A binder at this site has to solve a mixed chemical problem: cover leucines and a tyrosine on a largely helical surface while satisfying the glutamates, asparagines, serines and basic residues around them. The target is a bacterial polymerase nucleotidyl transferase domain-containing protein, and the binder is an antibody Fv. All structures and binding effects here are computed estimates that await experimental testing.

Target sequence: MKTKKEYIELLRSYFLNNAKGYGVVRMALFGSVVRNEQTENSDVDVAYEGEANLLLRSRMKQELESLFGCKVDLVRLRKQLAGSDFGKNISKDLVYV

Starting design: VH: QVQLQESGPGLVKPSETLSLTCTVSGFKVRDHKWHWVRQAPGKGLEWLGVIDYSLSTNYNTPFTSRLTISVDTSKNQFSLKLSSVTAADTAVYYCARLEGPDGSHWGQGTLVTVSS VL: EIVLTQSPDFQSVTPKEKVTITCRASQSVIIVLHWYQQKPDQSPKLLIKHATTLQSGIPSRFSGSGSGTDFTLTINSLEAEDAATYYCQQGFSFPYTFGQGTKLEIK

Co-folded model of the target and the binder:
């Protein structure tokens, strides 16, 4: 099972080597991994900033799942989410890479 | 099934440009990242570069000034151009998809000899 | 650039014995280390992805272990068809790099 630090380093490598070239502005981890509550069956929660592109999001989700070896919940951050219960909850846990 | 096939001249003169094309079947070329890898006779594998979904490229350091990787979506192909070749560029050249849910896919390789 | 150093460069081994090949990275690649097999006049074949994940169609006698900088490919009970050159490759950081290769021969 990977540690929080390992997920951060893997996501940073993924961002610099892949996602930045796709036009992604920033990426972050959140959820149970950031809180050190993950188990072997936990999904990894990943957020990113960039333009809407469902095909690219699907590609990045697949690439991250291969890299992390587990299911990834990939969420695009946008202004509409900032005031919601979802936005408030994840903003407390975001670790940008 | 995914198939990759390299094509291009097997002999290139020194100082000229080596040009190869990889024809892809089974996938759309725009949907994947594509790599070039070469192997000099009797030597190990050397990664040359990649082109990604957004057509951004990354090249191995010695090749940054000589290498161009590009995509032709209408022909479902991607290509390699290596300028100013010398005898040191003699190698078997492979096109490849290195990562995917079903593993890696490689062309069969094509030998390019740099000789006058 | 991340240098991958394999050991040994060459090994002659008896069938049915256990073989280990090591790969050391000059800096951490966490788990983004892959193993390839290449037989003469053939393209490389991916055996192990992300240090430990055995690829579909690869015999279970192959296994991978390690993380960070030190990685091992293990062949339990070597078969004659395993005579080949083996390469490690890191995909953690550009430029991607390969180890120098380990040639296995069967006695």

Numbering is sequential along each chain and follows no antibody scheme. At the start, VH meets target Asn18, Gly21, Tyr22 and Arg59, while VL covers target Lys2, the helical face from Glu6 to Asn17, and Ser66 and Leu67. Each design is made from, and compared with, the best so far, called the incumbent.

## Design 1

VH H32Y + VL F92L + VL S93E changes both chains. VL Phe92 rests against target Ser13 and hydrogen-bonds through its backbone to Ser13 and Asn17. VL Ser93 grazes the same pair, and VH His32 grazes target Arg59.

The design ranks far lower, and no reliable binding geometry emerges. Losing the phenyl ring may matter, but this design cannot separate the three replacements.

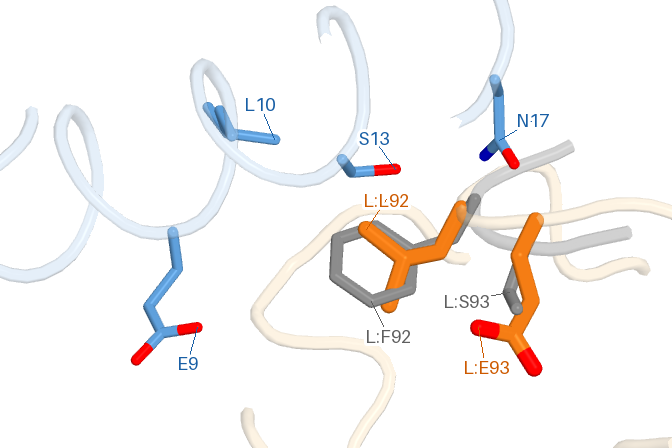
VL F92L + S93E, with old side chains gray, new ones orange, and target Glu9, Leu10, Ser13 and Asn17 blue. Only one of the repeated predictions is pictured each time, with dashes for its possible hydrogen bonds; some don't hold up in repeat predictions, and the text doesn't count them.

## Design 2

VL F94M replaces a CDR-L3 ring lying against target Asn17. The result is a predicted gain, and this becomes the incumbent.

Methionine keeps that contact and adds a backbone hydrogen bond to Asn17, perhaps because a flexible side chain lets the loop settle better. Elsewhere, VH Ser56 gains packing against target Gly21, and VL His50 loses its packing against target Leu67.

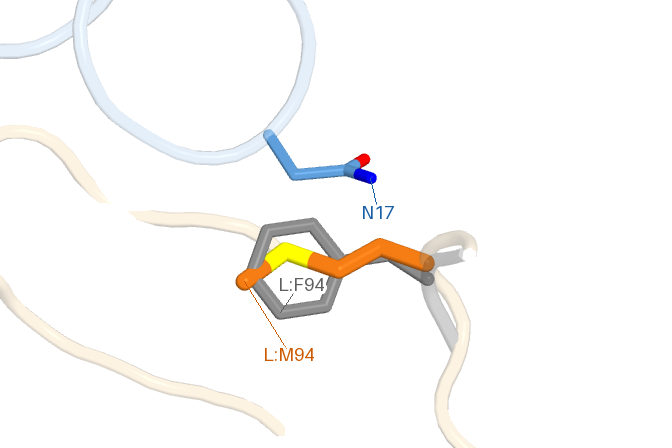
VL F94M beside target Asn17.

## Design 3

VH S56I replaces a CDR-H2 serine that sits against target Gly21 and hydrogen-bonds to its backbone. A large predicted loss follows, with no dependable model of the complex. Isoleucine lacks the hydroxyl and is probably too bulky for so close an approach.

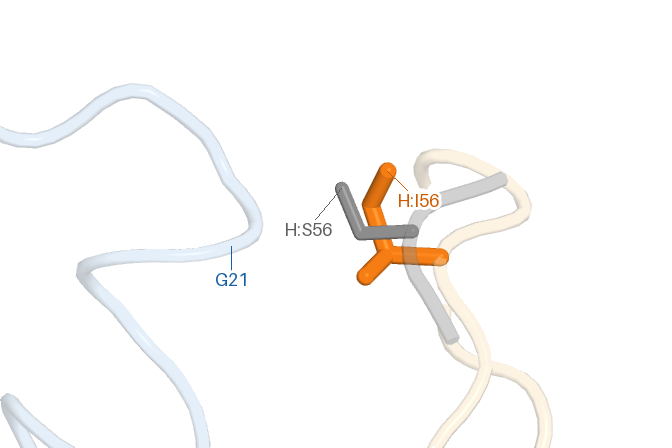
VH S56I beside target Gly21.

## Design 4

VH Y53R + L55G + S56T alters CDR-H2. Tyr53 lies against target Tyr22, Arg59 and Glu63, hydrogen-bonding to the last. VH Leu55 has no lasting contact, and VH Ser56 meets target Gly21.

This design ranks far below the incumbent and cannot be placed with confidence. An arginine near target Arg59 could be repelled, though a looser loop or the branched threonine might also contribute.

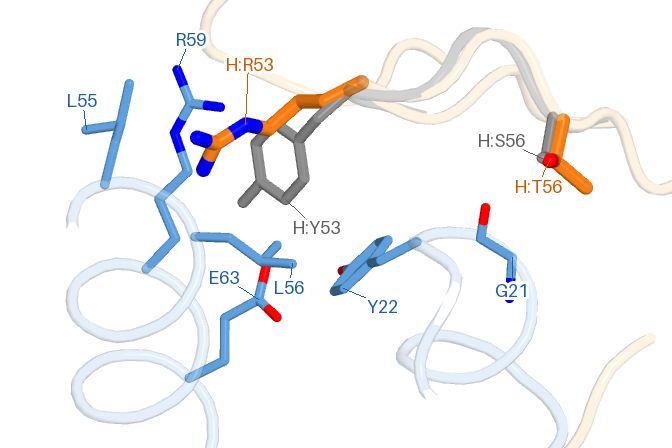
VH Y53R + S56T laid onto the incumbent's pose, near target Gly21, Tyr22, Arg59 and Glu63.

## Design 5

VL F92L now comes alone. In the incumbent, Phe92 covers target Glu9, Leu10 and Ser13, with backbone hydrogen bonds to Ser13 and Asn17.

The predicted loss is large, and the binding geometry becomes uncertain. Since leucine is also hydrophobic, the ring's size and flat shape probably matter. This replacement could by itself account for Design 1.

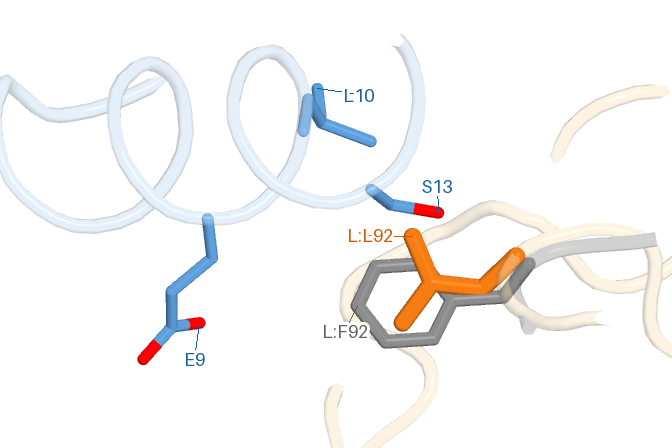
VL F92L against target Glu9, Leu10 and Ser13.

## Design 6

In VH K33T + VL H50Q + VL F92S, the outgoing lysine hydrogen-bonds to target Asn18 and Tyr22 and forms a salt bridge with Glu63. The histidine bonds to the backbone of target Ser66, and the phenylalanine covers the patch around target Leu10.

The combination ranks far lower, without a trustworthy pose. Removing both a charge pair and the ring is plausibly costly, but each replacement's share is unknown.

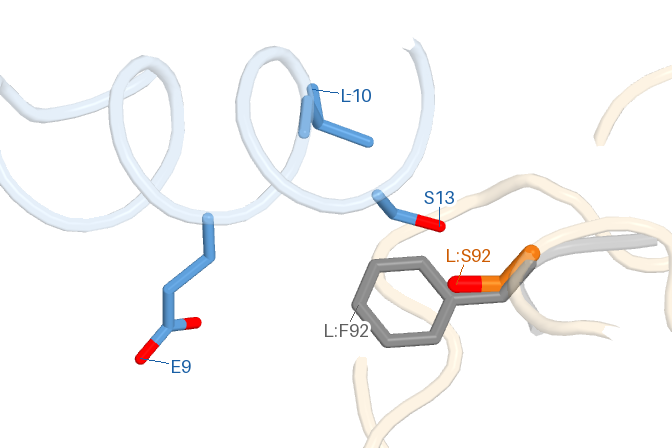
VL F92S laid onto the incumbent's pose, with target Glu9, Leu10 and Ser13.

## Design 7

VH Y53W + S54G + S56K replaces the tyrosine bonded to target Glu63, a serine that skims target Gly21 and Tyr22, and the serine bonded to Gly21.

The outcome is a large predicted loss with no settled placement. Two hydrogen-bonding hydroxyls give way to larger side chains, which may crowd the loop against the target.

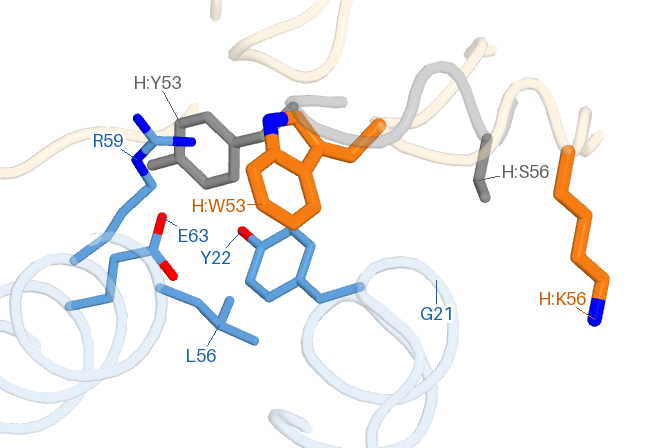
VH Y53W + S56K near target Gly21, Tyr22, Arg59 and Glu63.

## Design 8

VL I30K puts a charge in CDR-L1, where isoleucine touches target Glu6, Glu9 and Leu10. It ranks far lower, and its contacts cannot be assigned reliably. Despite the nearby glutamates, this position seems to need nonpolar contact with the leucine and with their carbon stems.

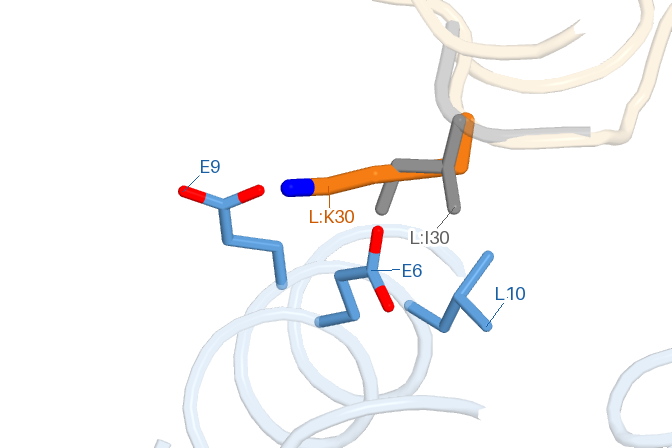
VL I30K laid onto the incumbent's pose, with target Glu6, Glu9 and Leu10.

## Design 9

VH R30H + VH D31G + VL F92N replaces an arginine that brushes target Arg59, an aspartate salt-bridged to it, and the ring over target Leu10.

A large predicted loss results, with no convincing complex. Losing the ring may be enough to explain it, so the salt bridge's value remains unclear.

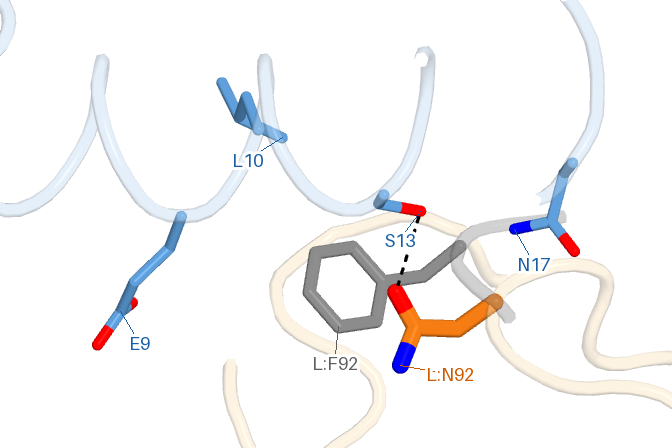
VL F92N near target Glu9, Leu10, Ser13 and Asn17.

## Design 10

VL F92V puts a small, branched side chain in place of the ring on target Glu9, Leu10 and Ser13. The design ranks far lower and finds no reliable pose. Like leucine, valine probably cannot span this stretch of helix.

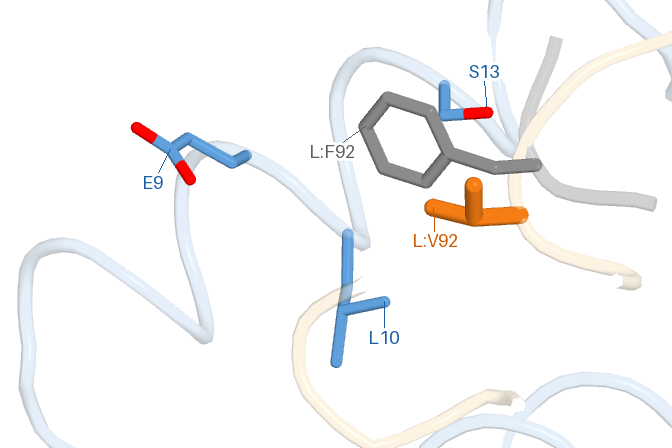
VL F92V against target Glu9, Leu10 and Ser13.

## Design 11

VH K28N + VL I31N + VL S93R involves three loops. VH Lys28 has no stable contact, VL Ile31 leans on target Lys2, and VL Ser93 just reaches target Ser13 and Asn17.

The design ranks higher, and all three replacements carry forward. VL Asn31 hydrogen-bonds to the backbone of target Leu67, VL Arg93 grazes target Asn17, and VH Asn28 stays free. VH Asp31 and Lys33 lose their salt bridges but gain hydrogen bonds to target Arg59 and Asn17, respectively. VH Ser54 gains a backbone bond with target Gly21, while VH Asp52 loses packing against target Tyr22. The new hydrogen bonds may help, but no single replacement can be credited.

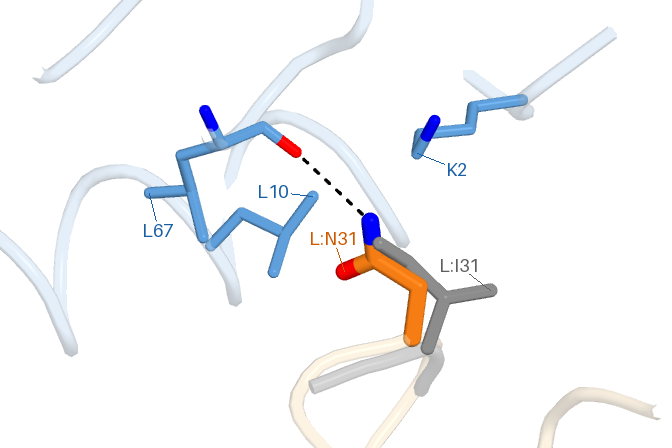
VL I31N among target Lys2, Leu10 and Leu67.

## Design 12

VH D52L replaces a CDR-H2 aspartate that only skims target Gly21. It brings a predicted gain and becomes the incumbent.

Leucine nestles against target Asn18 and Tyr22, probably filling a space where a carboxylate is costly to bury. The salt bridges of VH Asp31 and Lys33 return and VH Tyr53 gains packing against target Arg59, while the three VH hydrogen bonds added in Design 11 disappear.

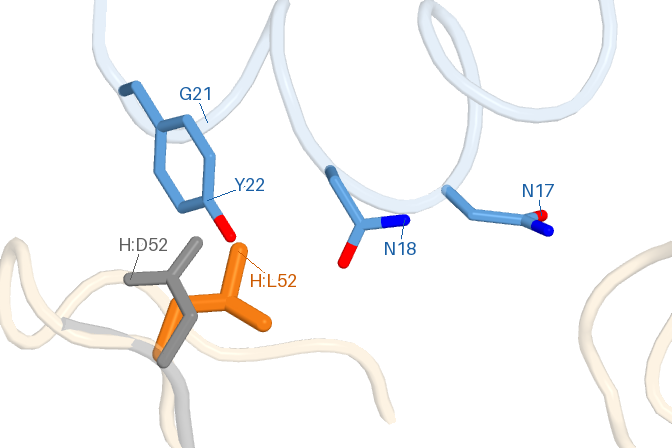
VH D52L, with the old binder laid onto the new pose, near target Asn17, Asn18, Gly21 and Tyr22.

## Design 13

VL R93E reverses the charge of an arginine that now hydrogen-bonds to target Ser13 and lies against Ser13 and Leu16. The ranking is essentially unchanged, so the incumbent stays. Glutamate makes only glancing contact with target Ser13 and Asn17, suggesting that the arginine's contacts add little.

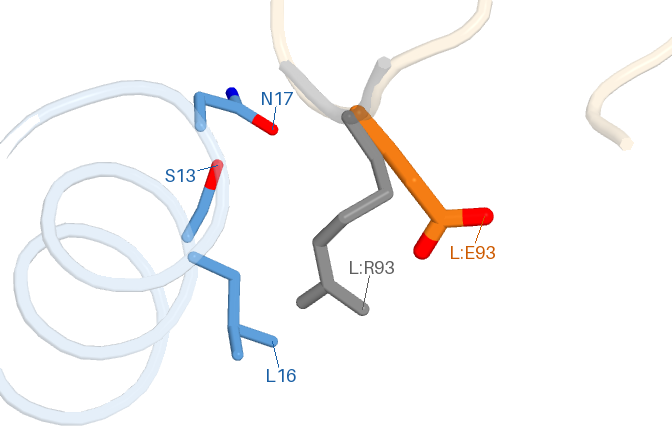
VL R93E near target Ser13, Leu16 and Asn17.

## Design 14

In VL I30M + H50K + M94N, the outgoing isoleucine touches target Glu6 and Leu10, the histidine now only brushes target Ser66 and Leu67, and the methionine meets target Asn17.

The predicted loss is large. Yet VL Met30 covers target Glu6, Glu9 and Leu10, VL Lys50 bonds to the backbone of target Ser66, and VL Asn94 keeps the Asn17 contacts. VL Val32 does lose its packing against target Leu67, but the contacts do not readily explain such a drop.

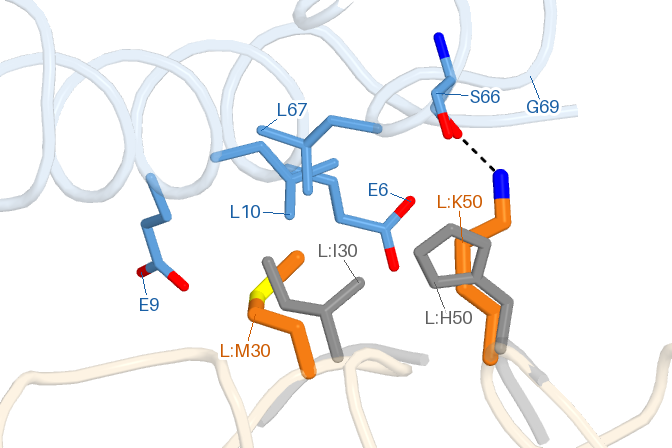
VL I30M + H50K with target Glu6, Glu9, Leu10, Ser66 and Leu67.

## Design 15

VH R30Q removes a CDR-H1 charge that scarcely reaches target Arg59. It ranks about level with the incumbent, which is retained. Glutamine makes the same marginal contact, consistent with a peripheral position.

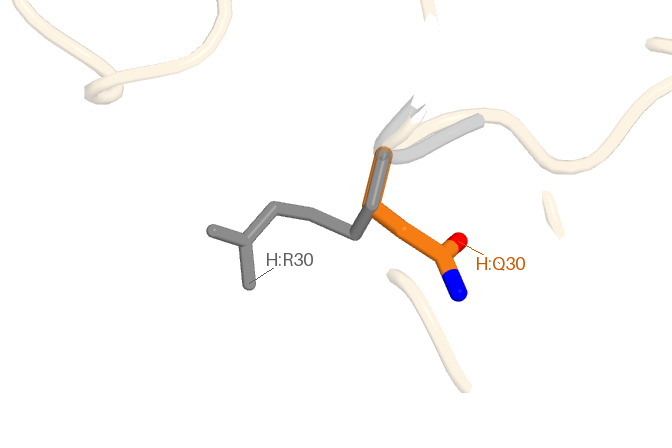
VH R30Q, with no target residue near enough to draw.

## Design 16

VH L52F + VH S56P + VL N31D replaces the leucine on target Asn18 and Tyr22, the serine on target Gly21, and an asparagine that now just grazes target Lys2.

This design ranks far lower, and its pose shifts. VH Phe52 moves to target Arg59, Gln62 and Glu63, VH Pro56 meets target Tyr22, and VL Asp31 forms a salt bridge with target Lys2. Meanwhile, VH Asp31, Lys33 and Tyr53 lose their respective interactions with target Arg59, Asn18 and Tyr22. The larger ring or the rigid proline may displace CDR-H2, at a cost the new contacts do not repay.

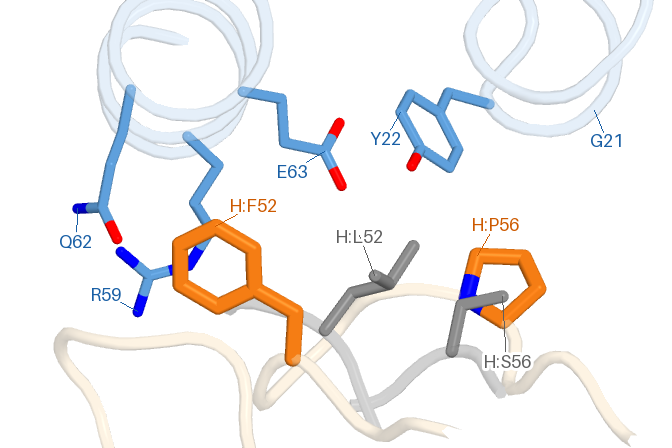
VH L52F + S56P, with the old binder laid onto the new pose, near target Gly21, Tyr22, Arg59, Gln62 and Glu63.

## What the predictions favor

Design 12 is the best overall, ranking far higher than the start with a confidently predicted interface. It carries VH K28N + D52L and VL I31N + S93R + F94M.

Final design: VH: QVQLQESGPGLVKPSETLSLTCTVSGFNVRDHKWHWVRQAPGKGLEWLGVILYSLSTNYNTPFTSRLTISVDTSKNQFSLKLSSVTAADTAVYYCARLEGPDGSHWGQGTLVTVSS VL: EIVLTQSPDFQSVTPKEKVTITCRASQSVINVLHWYQQKPDQSPKLLIKHATTLQSGIPSRFSGSGSGTDFTLTINSLEAEDAATYYCQQGFRMPYTFGQGTKLEIK

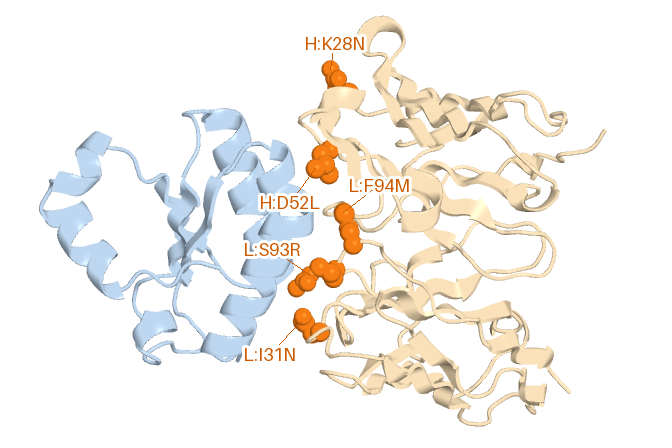
The final complex, with the target pale blue, the binder pale orange and side chains that differ from the start as orange spheres.

On VL, the predictions favor nonpolar cover for the helix around target Leu10, from the aromatic Phe92 and the aliphatic Ile30. They also favor flexible Met94 over phenylalanine beside target Asn17.

On VH, they favor hydrophobic Leu52 against target Asn18 and Tyr22, and small Ser56 against target Gly21. VH Asp31 and Lys33 supply complementary charges for target Arg59 and Glu63, and VH Tyr53 adds a ring and a hydrogen bond, although these three are only ever replaced in combinations. VH position 30 and VL position 93 tolerate the charge changes tried there singly.

The predictions argue against shrinking VL Phe92, putting lysine at VL position 30 merely because glutamates are close, adding bulk at VH position 56, or remodelling several CDR-H2 residues at once.